The target was OmpR, a bacterial transcriptional regulator, represented here by a sequence that may cover just one domain. The binding site was a mostly helical surface with neighbouring loops and strands, rich in arginine but also carrying aspartates and an exposed valine.

Target sequence: MRAVLRRVDDRRPLAQERPRPLIDFADWHLDVTRRELRSPDNVMIPLSAGEFDLLLVFVEHPQRILTREQLLDLARGHCHDAFDRSIDVQVSRLRRKLESDTKRPAMIRTVRNGGYLFTPSVTRR

Starting 93-residue minibinder: SPYDEELLDDVDIARDLIEDEDDEEEKERFRRSFRNILRFIAKLESAEELFKEVIERIKKRDPSVTGMHLSDALYVIEEVGSPKLLEVYLEYA

In silico complex, binder last:
């Protein structure tokens, strides 16, 4: 529904949907507000800004095949940078932090001629 | 610089992706990624220093793959048309 302009004296609280900053997938814990990732063993896993943004795209689109172009666009929000380095390298960096065996990735799968698939289901809290 | 080291890490990762991939279509896609990173480096003021380091790291790889990686680096140098990067290639490759 289209938002209606609000007056200064609007008695409704500023009642935008409360952000759900906590995301769980495959026993991992992602805090969007703190930009923090914890492993299933509750170990803090440092992420670069690019790695966090890419992971956020995946958890926001679980169980959907995303092309490289879609991943790039979603990770950049409204901007398209035609000279971005490489989404494949960013996926590899993220896999090295999430996967127990990067040669047999279970969580972020490569789809031949399609892009990438985030396999876990996602729970928001 | 921290940015230069991150770029060199990205190049290393791209080479690893190429070397680990058995499927020829996927391998070619990773080779395009490798070349895209080099195209980005070629536009930097530090391009000559970075290409020297890229070439030196390629030469530390298994001899069975160094030719492929060097040919991709040369492909980018020729595409860009940089005489300075070509001189770096001829000296260090």
């Amino acid at each position: 529904m289209r938002a209606v302009l609000r007056r200064v004296d609007d008695r409704r609280p500023l009642a935008q949907e409360r952000p759900r900053p906590l995301i769980d997938f495959a026993d991992w814990h992602l805090d969007v507000t703190r930009r923090e990732l914890r492993s299933p063993d509750n170990v803090m896993i440092p992420l670069s800004a690019g790695e966090f943004d890419l992971l956020l795209v995946f958890v926001e689109h679980p169980q959907r095949i995303l092309t490289r172009e879609q991943l790039l666009d979603l990770a950049r929000g409204h901007c398209h940078d035609a000279f971005d380095r490489s989404i494949d390298v960013q996926v590899s960096r993220l896999r090295r932090k999430l996967e127990s065996d990067t040669k047999r990735p279970a969580m972020i799968r490569t789809v031949r001629n399609g892009g990438y698939l985030f396999t876990p289901s996602v729970t928001r809290r | 610089s921290p940015y230069d080291e991150e770029l060199l890490d990205d190049v290393d990762i791209a080479r690893d992706l190429i070397e680990d991939e058995d499927d020829e279509e996927e391998k070619e896609r990773f080779r395009r990624s490798f070349r895209n990173i080099l195209r980005f480096i070629a536009k930097l003021e530090s391009a000559e220093e970075l290409f020297k380091e890229v070439i030196e790291r390629i030469k530390k790889r298994d001899p069975s793959v160094t030719g492929m990686h060097l040919s991709d680096a040369l492909y980018v140098i020729e595409e860009v048309g940089s005489p300075k990067l070509l001189e770096v290639y001829l000296e260090y490759a």

All structures were computed, and each outcome reflects a prediction about the interface, with no affinity measured.

Initially, the binder's first helix laid L7, I13 and L17 along the target, while its D10 formed salt bridges with target R85 and R93. The second helix contributed R29, F30, S33 and I37. Each mutant was built from, and compared with, the best design so far, called the working design. Mutated positions always belong to the binder.

## Mutant 1

With A to P at position 14 and E to A at position 25, the mutant was predicted to bind far worse. A14 had only grazed target V89, and E25 target N113, yet the mutant could not be placed reliably. Proline lacks a backbone amide hydrogen and may have distorted the first helix.

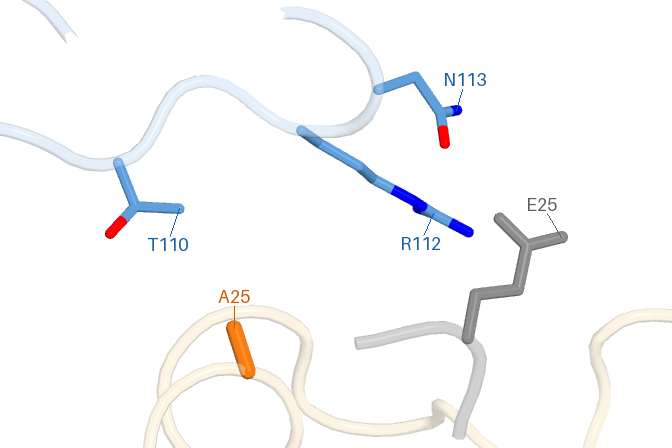
E to A at position 25, overlaid on the earlier pose near target T110, R112 and N113, with the old side chain gray, the new one orange and target residues blue. The close-ups each come from a single predicted structure, whose polar contacts are dashed; the text follows the consensus of the predictions, so the two can differ.

## Mutant 2

Changing E to D at position 26 and F to V at position 30 left predicted binding about the same. Position 26 stayed peripheral, and valine scarcely reached target D88, where phenylalanine had rested. Binder D10 lost its salt bridge to target R85, and binder S33 its hydrogen bond to target D88, apparently at little cost.

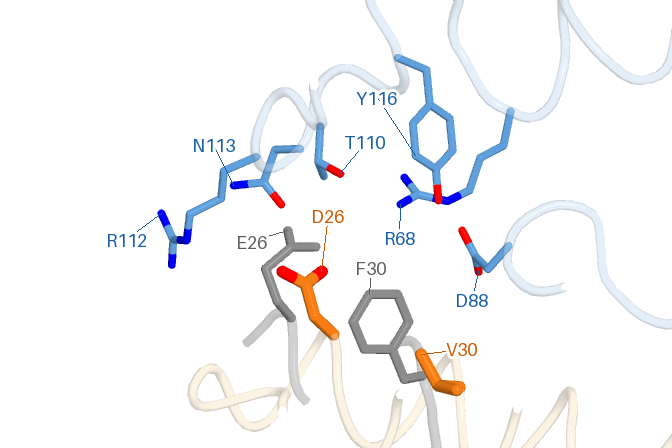
E to D at position 26 and F to V at position 30, near target R68, D88 and R112.

## Mutant 3

D to S at position 16 and I to V at position 37 made little predicted difference. Serine gave up a faint contact with target R96, and the shorter valine drew back from target R85 and S86. New contacts from binder Y3 and F40 to target D81 may have compensated.

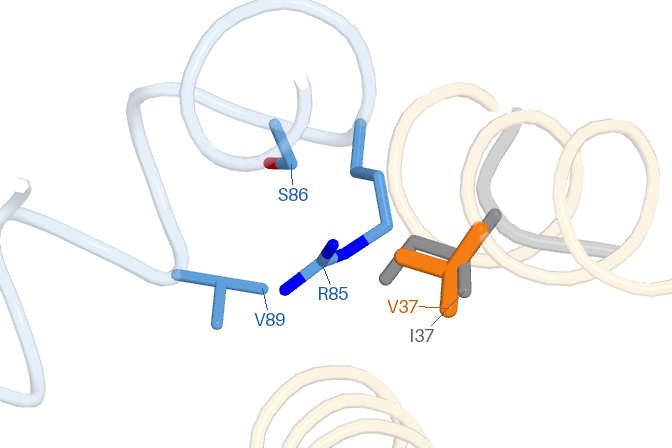
I to V at position 37, beside target R85, S86 and V89.

## Mutant 4

The mutant carrying K to A at position 27 and F to K at position 30 was a poorer predicted binder. Position 27 made no lasting contact either way. Lysine might seem a natural partner for target D88, but it formed no salt bridge and lost the ring's packing there. Nearby target arginines may have discouraged another positive charge.

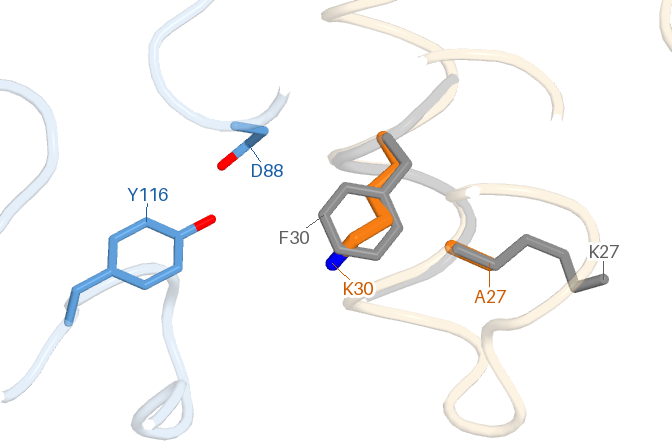
K to A at position 27 and F to K at position 30, with target D88 and Y116.

## Mutant 5

E to K at position 6 and E to M at position 26 gave a comparable predicted binder. K6 settled against target R93 and made a backbone hydrogen bond to it, while M26 only brushed target T110 and G114. Binder L7, D10 and I37 lost interactions with target R85, so gains and losses perhaps cancelled.

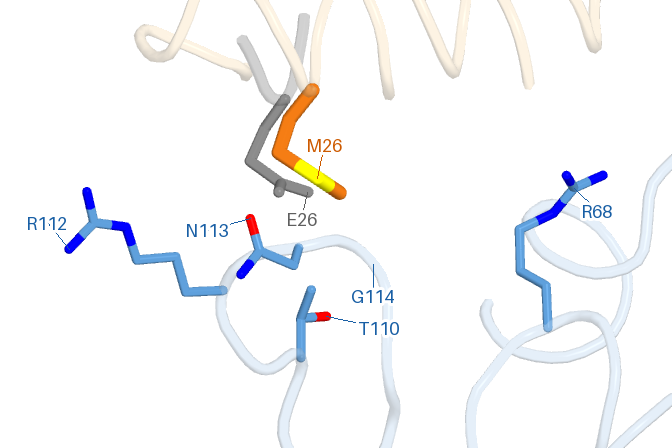
E to M at position 26, near target T110, R112 and G114.

## Mutant 6

E to W at position 6 and D to Y at position 10 were predicted to weaken binding greatly. No dependable complex emerged. E6 had been marginal, but D10 had paired with target R85 and R93 while lying against V89. Replacing that compact acid with a neutral ring was a plausible cause, though tryptophan could have added crowding.

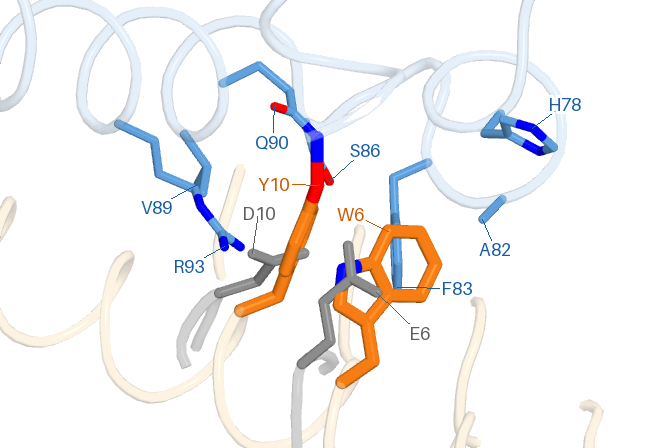
E to W at position 6 and D to Y at position 10, near target F83, V89 and R93.

## Mutant 7

Predicted binding held steady with E to T at position 26 and R to I at position 29. Isoleucine kept the contact with target R68 while removing a close pairing of positive charges. Threonine remained at the fringe, and binder L17 slipped off target V89, possibly offsetting any benefit.

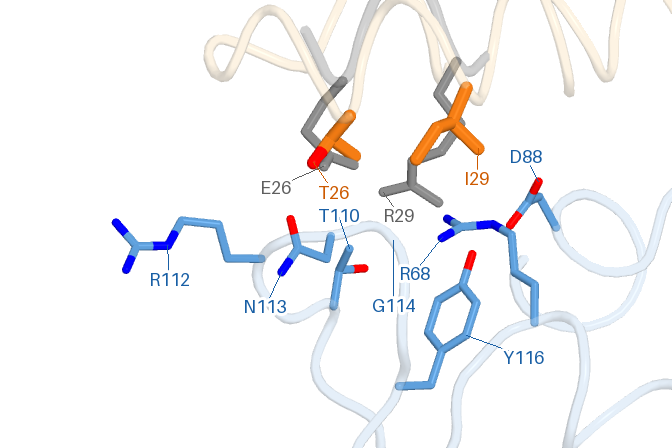
E to T at position 26 and R to I at position 29, near target R68, T110 and G114.

## Mutant 8

I to V at position 13, together with F to R at position 30, was expected to give a much weaker binder. Its placement was uncertain. I13 had covered target V89 and R93, and F30 had leaned on target D88. Valine offers less nonpolar surface, and arginine repeated the positive charge tried in mutant 4, so either could have contributed.

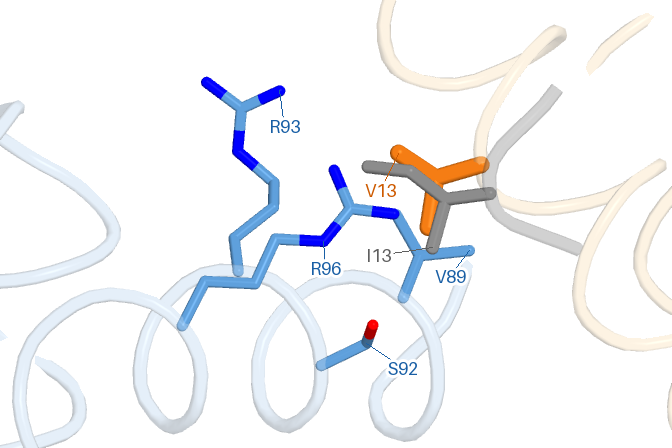
I to V at position 13, facing target V89, S92, R93 and R96.

## Mutant 9

After L to N at position 17 and D to V at position 23, the binder was predicted to bind much worse. No reliable arrangement was found. The mutations removed a leucine nestled against target D88, V89 and S92, and an aspartate paired with target R112. Losing nonpolar packing and charge attraction together may have been too much.

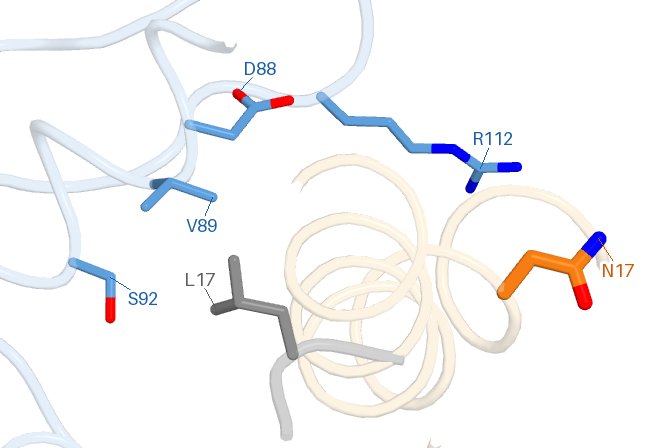
L to N at position 17, overlaid on the earlier pose beside target D88, V89 and S92.

## Mutant 10

S to K at position 33 and R to E at position 39 produced a far poorer predicted binder, with no trustworthy docking. S33 had hydrogen-bonded to target S86 and D88, whereas R39 had no stable partner on the target. A long lysine probably fitted badly where a small hydroxyl had reached.

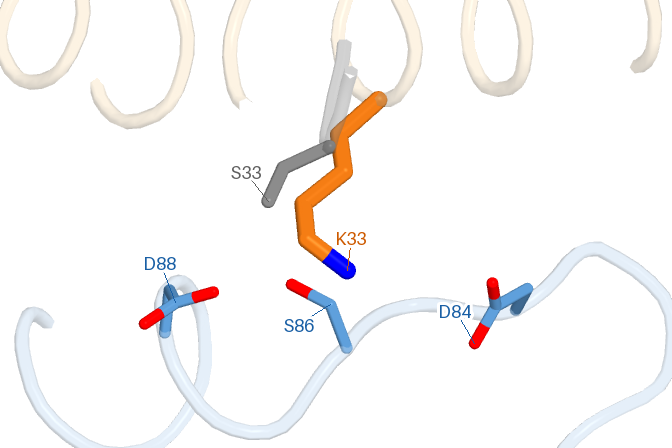
S to K at position 33, beside target D84, S86 and D88.

## Mutant 11

D to E at position 9 and R to I at position 29 were predicted to strengthen binding. Glutamate, one carbon longer, turned a glancing contact with target R93 into packing and a salt bridge. Isoleucine again lay against target R68 without the charge repulsion, and binder I13 gained contact with target R96. Neither mutation was tested alone, and both entered the working design.

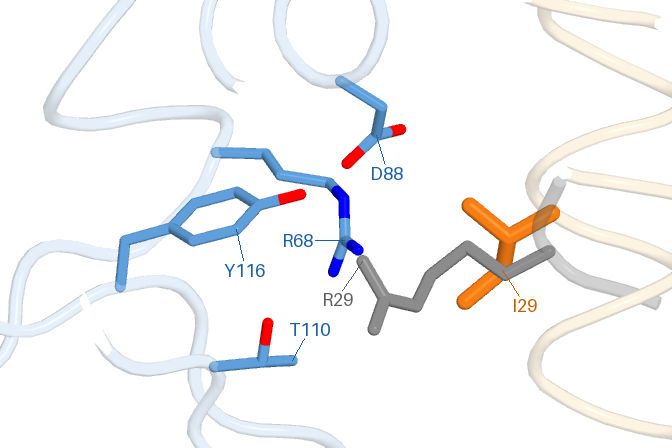
R to I at position 29, near target R68, D88, T110 and Y116.

## Mutant 12

A much weaker binder was expected from D to T at position 10 and I to L at position 29. Threonine still met target V89 and hydrogen-bonded to R93, but could not replace the salt bridges. Leucine only skimmed target R68, and binder E6, L17 and S33 also lost contacts. Alongside mutant 6, this suggested that the charge at position 10 mattered.

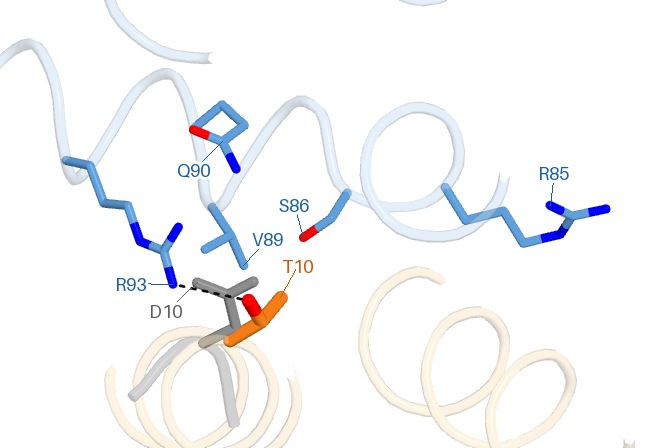
D to T at position 10, facing target R85, V89 and R93.

## Mutant 13

F to Y at position 30 and F to Q at position 40 had no clear effect on predicted binding. Tyrosine preserved the ring contact with target D88, and glutamine lay against target R85 as phenylalanine had. Binder E25 gained a hydrogen bond to target N113, but the working design was retained.

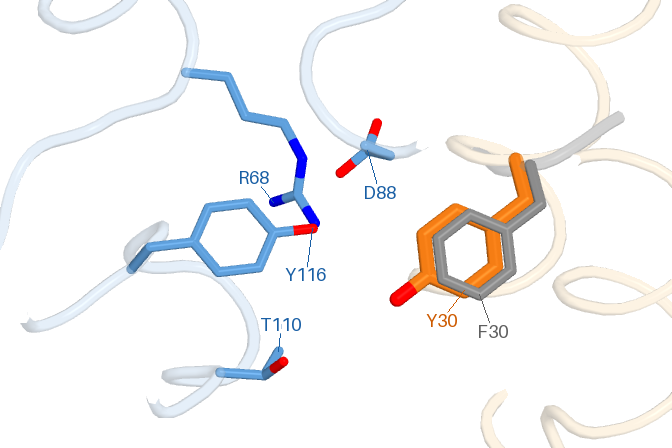
F to Y at position 30, with target R68, D88, T110 and Y116.

## Mutant 14

With E to D at position 9 and L to Q at position 17, the mutant was predicted to bind about as well. Aspartate lost the salt bridge to target R93, and glutamine kept only leucine's contact with target S92. Binder I29 shifted from target R68 to D88. The contacts did not explain why these losses were tolerated.

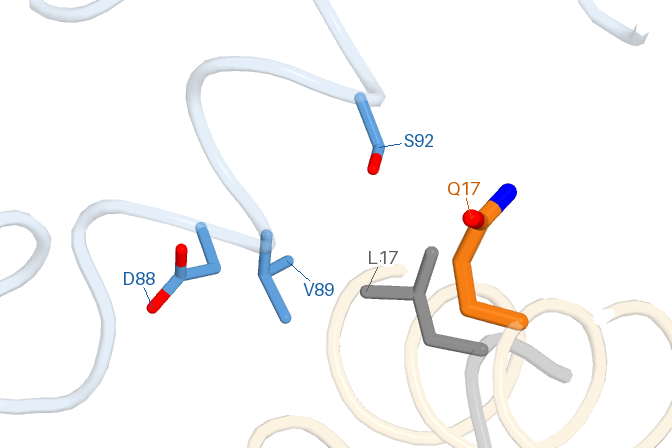
L to Q at position 17, beside target D88, V89 and S92.

## Mutant 15

L to Y at position 17 and E to I at position 26 were predicted to weaken binding sharply. Tyrosine retained target S92 but left D88 and V89. Isoleucine abolished the salt bridge that E26 now made with target R68. Since glutamine at 17 had shed the same contacts harmlessly, tyrosine's bulk or the missing acid seemed likelier causes.

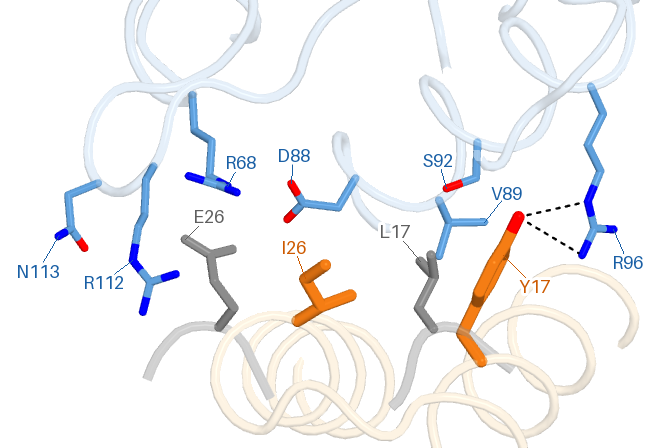
L to Y at position 17 and E to I at position 26, near target R68, D88, V89 and S92.

## Mutant 16

The pairing of I to D at position 29 and I to W at position 37 was predicted to bind far worse. Aspartate did form a salt bridge with target R68, replacing nonpolar contact. Tryptophan, however, met target R85 instead of S86, and binder L17 lost target V89. The large ring may have disturbed the fit more than the new bridge could repay.

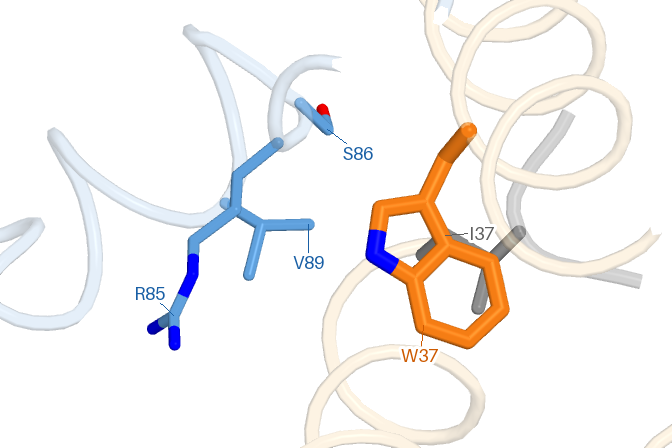
I to W at position 37, beside target R85, S86 and V89.

## Mutant 17

S to Y at position 33 and F to W at position 40 made a much poorer predicted binder. No convincing complex was obtained. Larger side chains replaced the serine bonded to target S86 and D88 and the phenylalanine resting on target R85. Together with mutant 10, this pointed to limited room at position 33.

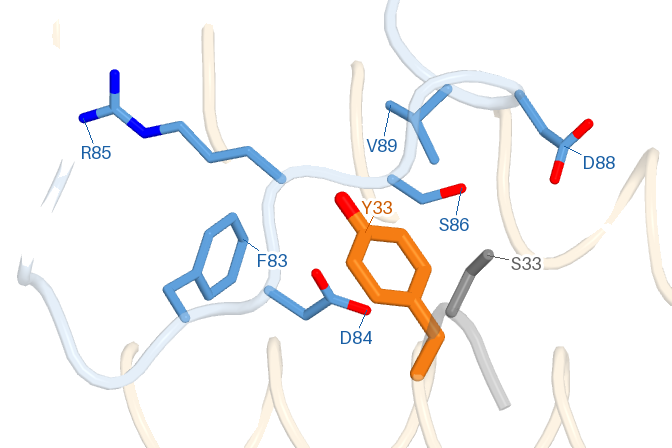
S to Y at position 33, near target D84, R85, S86 and D88.

## Mutant 18

L to I at position 7 and F to Y at position 30 were expected to yield a stronger binder. They preserved the contacts with target R85 and D88, respectively. The gains lay elsewhere: binder Y3 hydrogen-bonded to target D81, binder N36 to the backbone of target D84, and binder D23 pressed against target R112. A subtle reseating could explain this, though neither mutation could be credited alone. Both joined the working design.

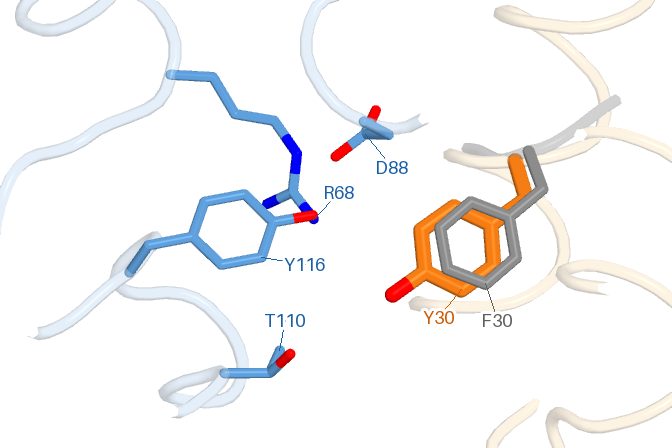
F to Y at position 30, near target R68, D88, T110 and Y116.

## Mutant 19

N to Q at position 36 and S to A at position 71 left predicted binding essentially unchanged. Glutamine kept the hydrogen bond to the backbone of target D84, but exchanged the one to target R85 for packing. Position 71 had no persistent target contact in either form. Neither mutation was kept.

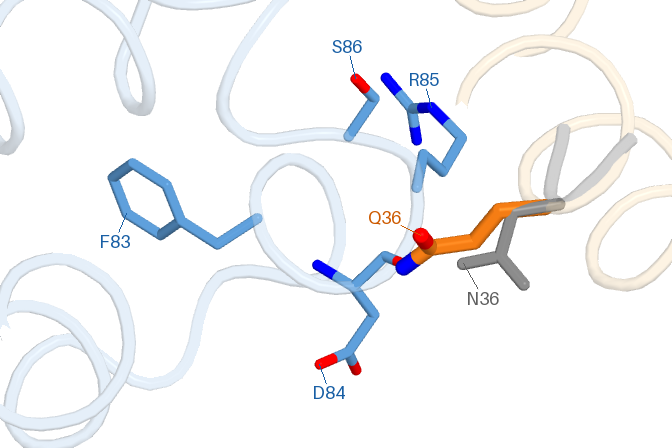
N to Q at position 36, beside target F83, D84, R85 and S86.

## What the predictions favored

The best design was mutant 18, which had a confidently modelled interface and was predicted to bind better than the start. It carried L to I at position 7, D to E at position 9, R to I at position 29 and F to Y at position 30.

Final sequence: SPYDEEILEDVDIARDLIEDEDDEEEKEIYRRSFRNILRFIAKLESAEELFKEVIERIKKRDPSVTGMHLSDALYVIEEVGSPKLLEVYLEYA

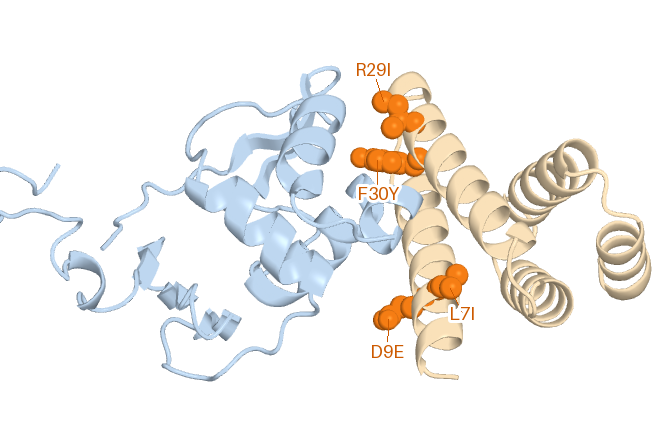
The final complex, with the target pale blue, the binder pale orange and side chains that differ from the start as orange spheres.

The predictions favored acids facing the target's arginines, above all aspartate at binder position 10, between target R85 and R93. In the final model, binder E6, E9, D16, E21, D23 and E26 extended this pattern across target R85, R93, R96, R112 and R68.

Among these charges, the best design used medium-sized nonpolar side chains: binder I13 and L17 over target V89, I7 and I37 against target R85, and I29 against target R68. Position 30 suited an uncharged residue beside target D88, with tyrosine in the best design. Small, polar S33 supplied hydrogen bonds to target S86 and D88, and N36 reached the target backbone.

Because mutations came in pairs, the cautions remained inferences. The predictions argued against proline in the first helix, removing the acid at 10, positive charge at 30, large rings at 17 or 37, and anything bulky at 33.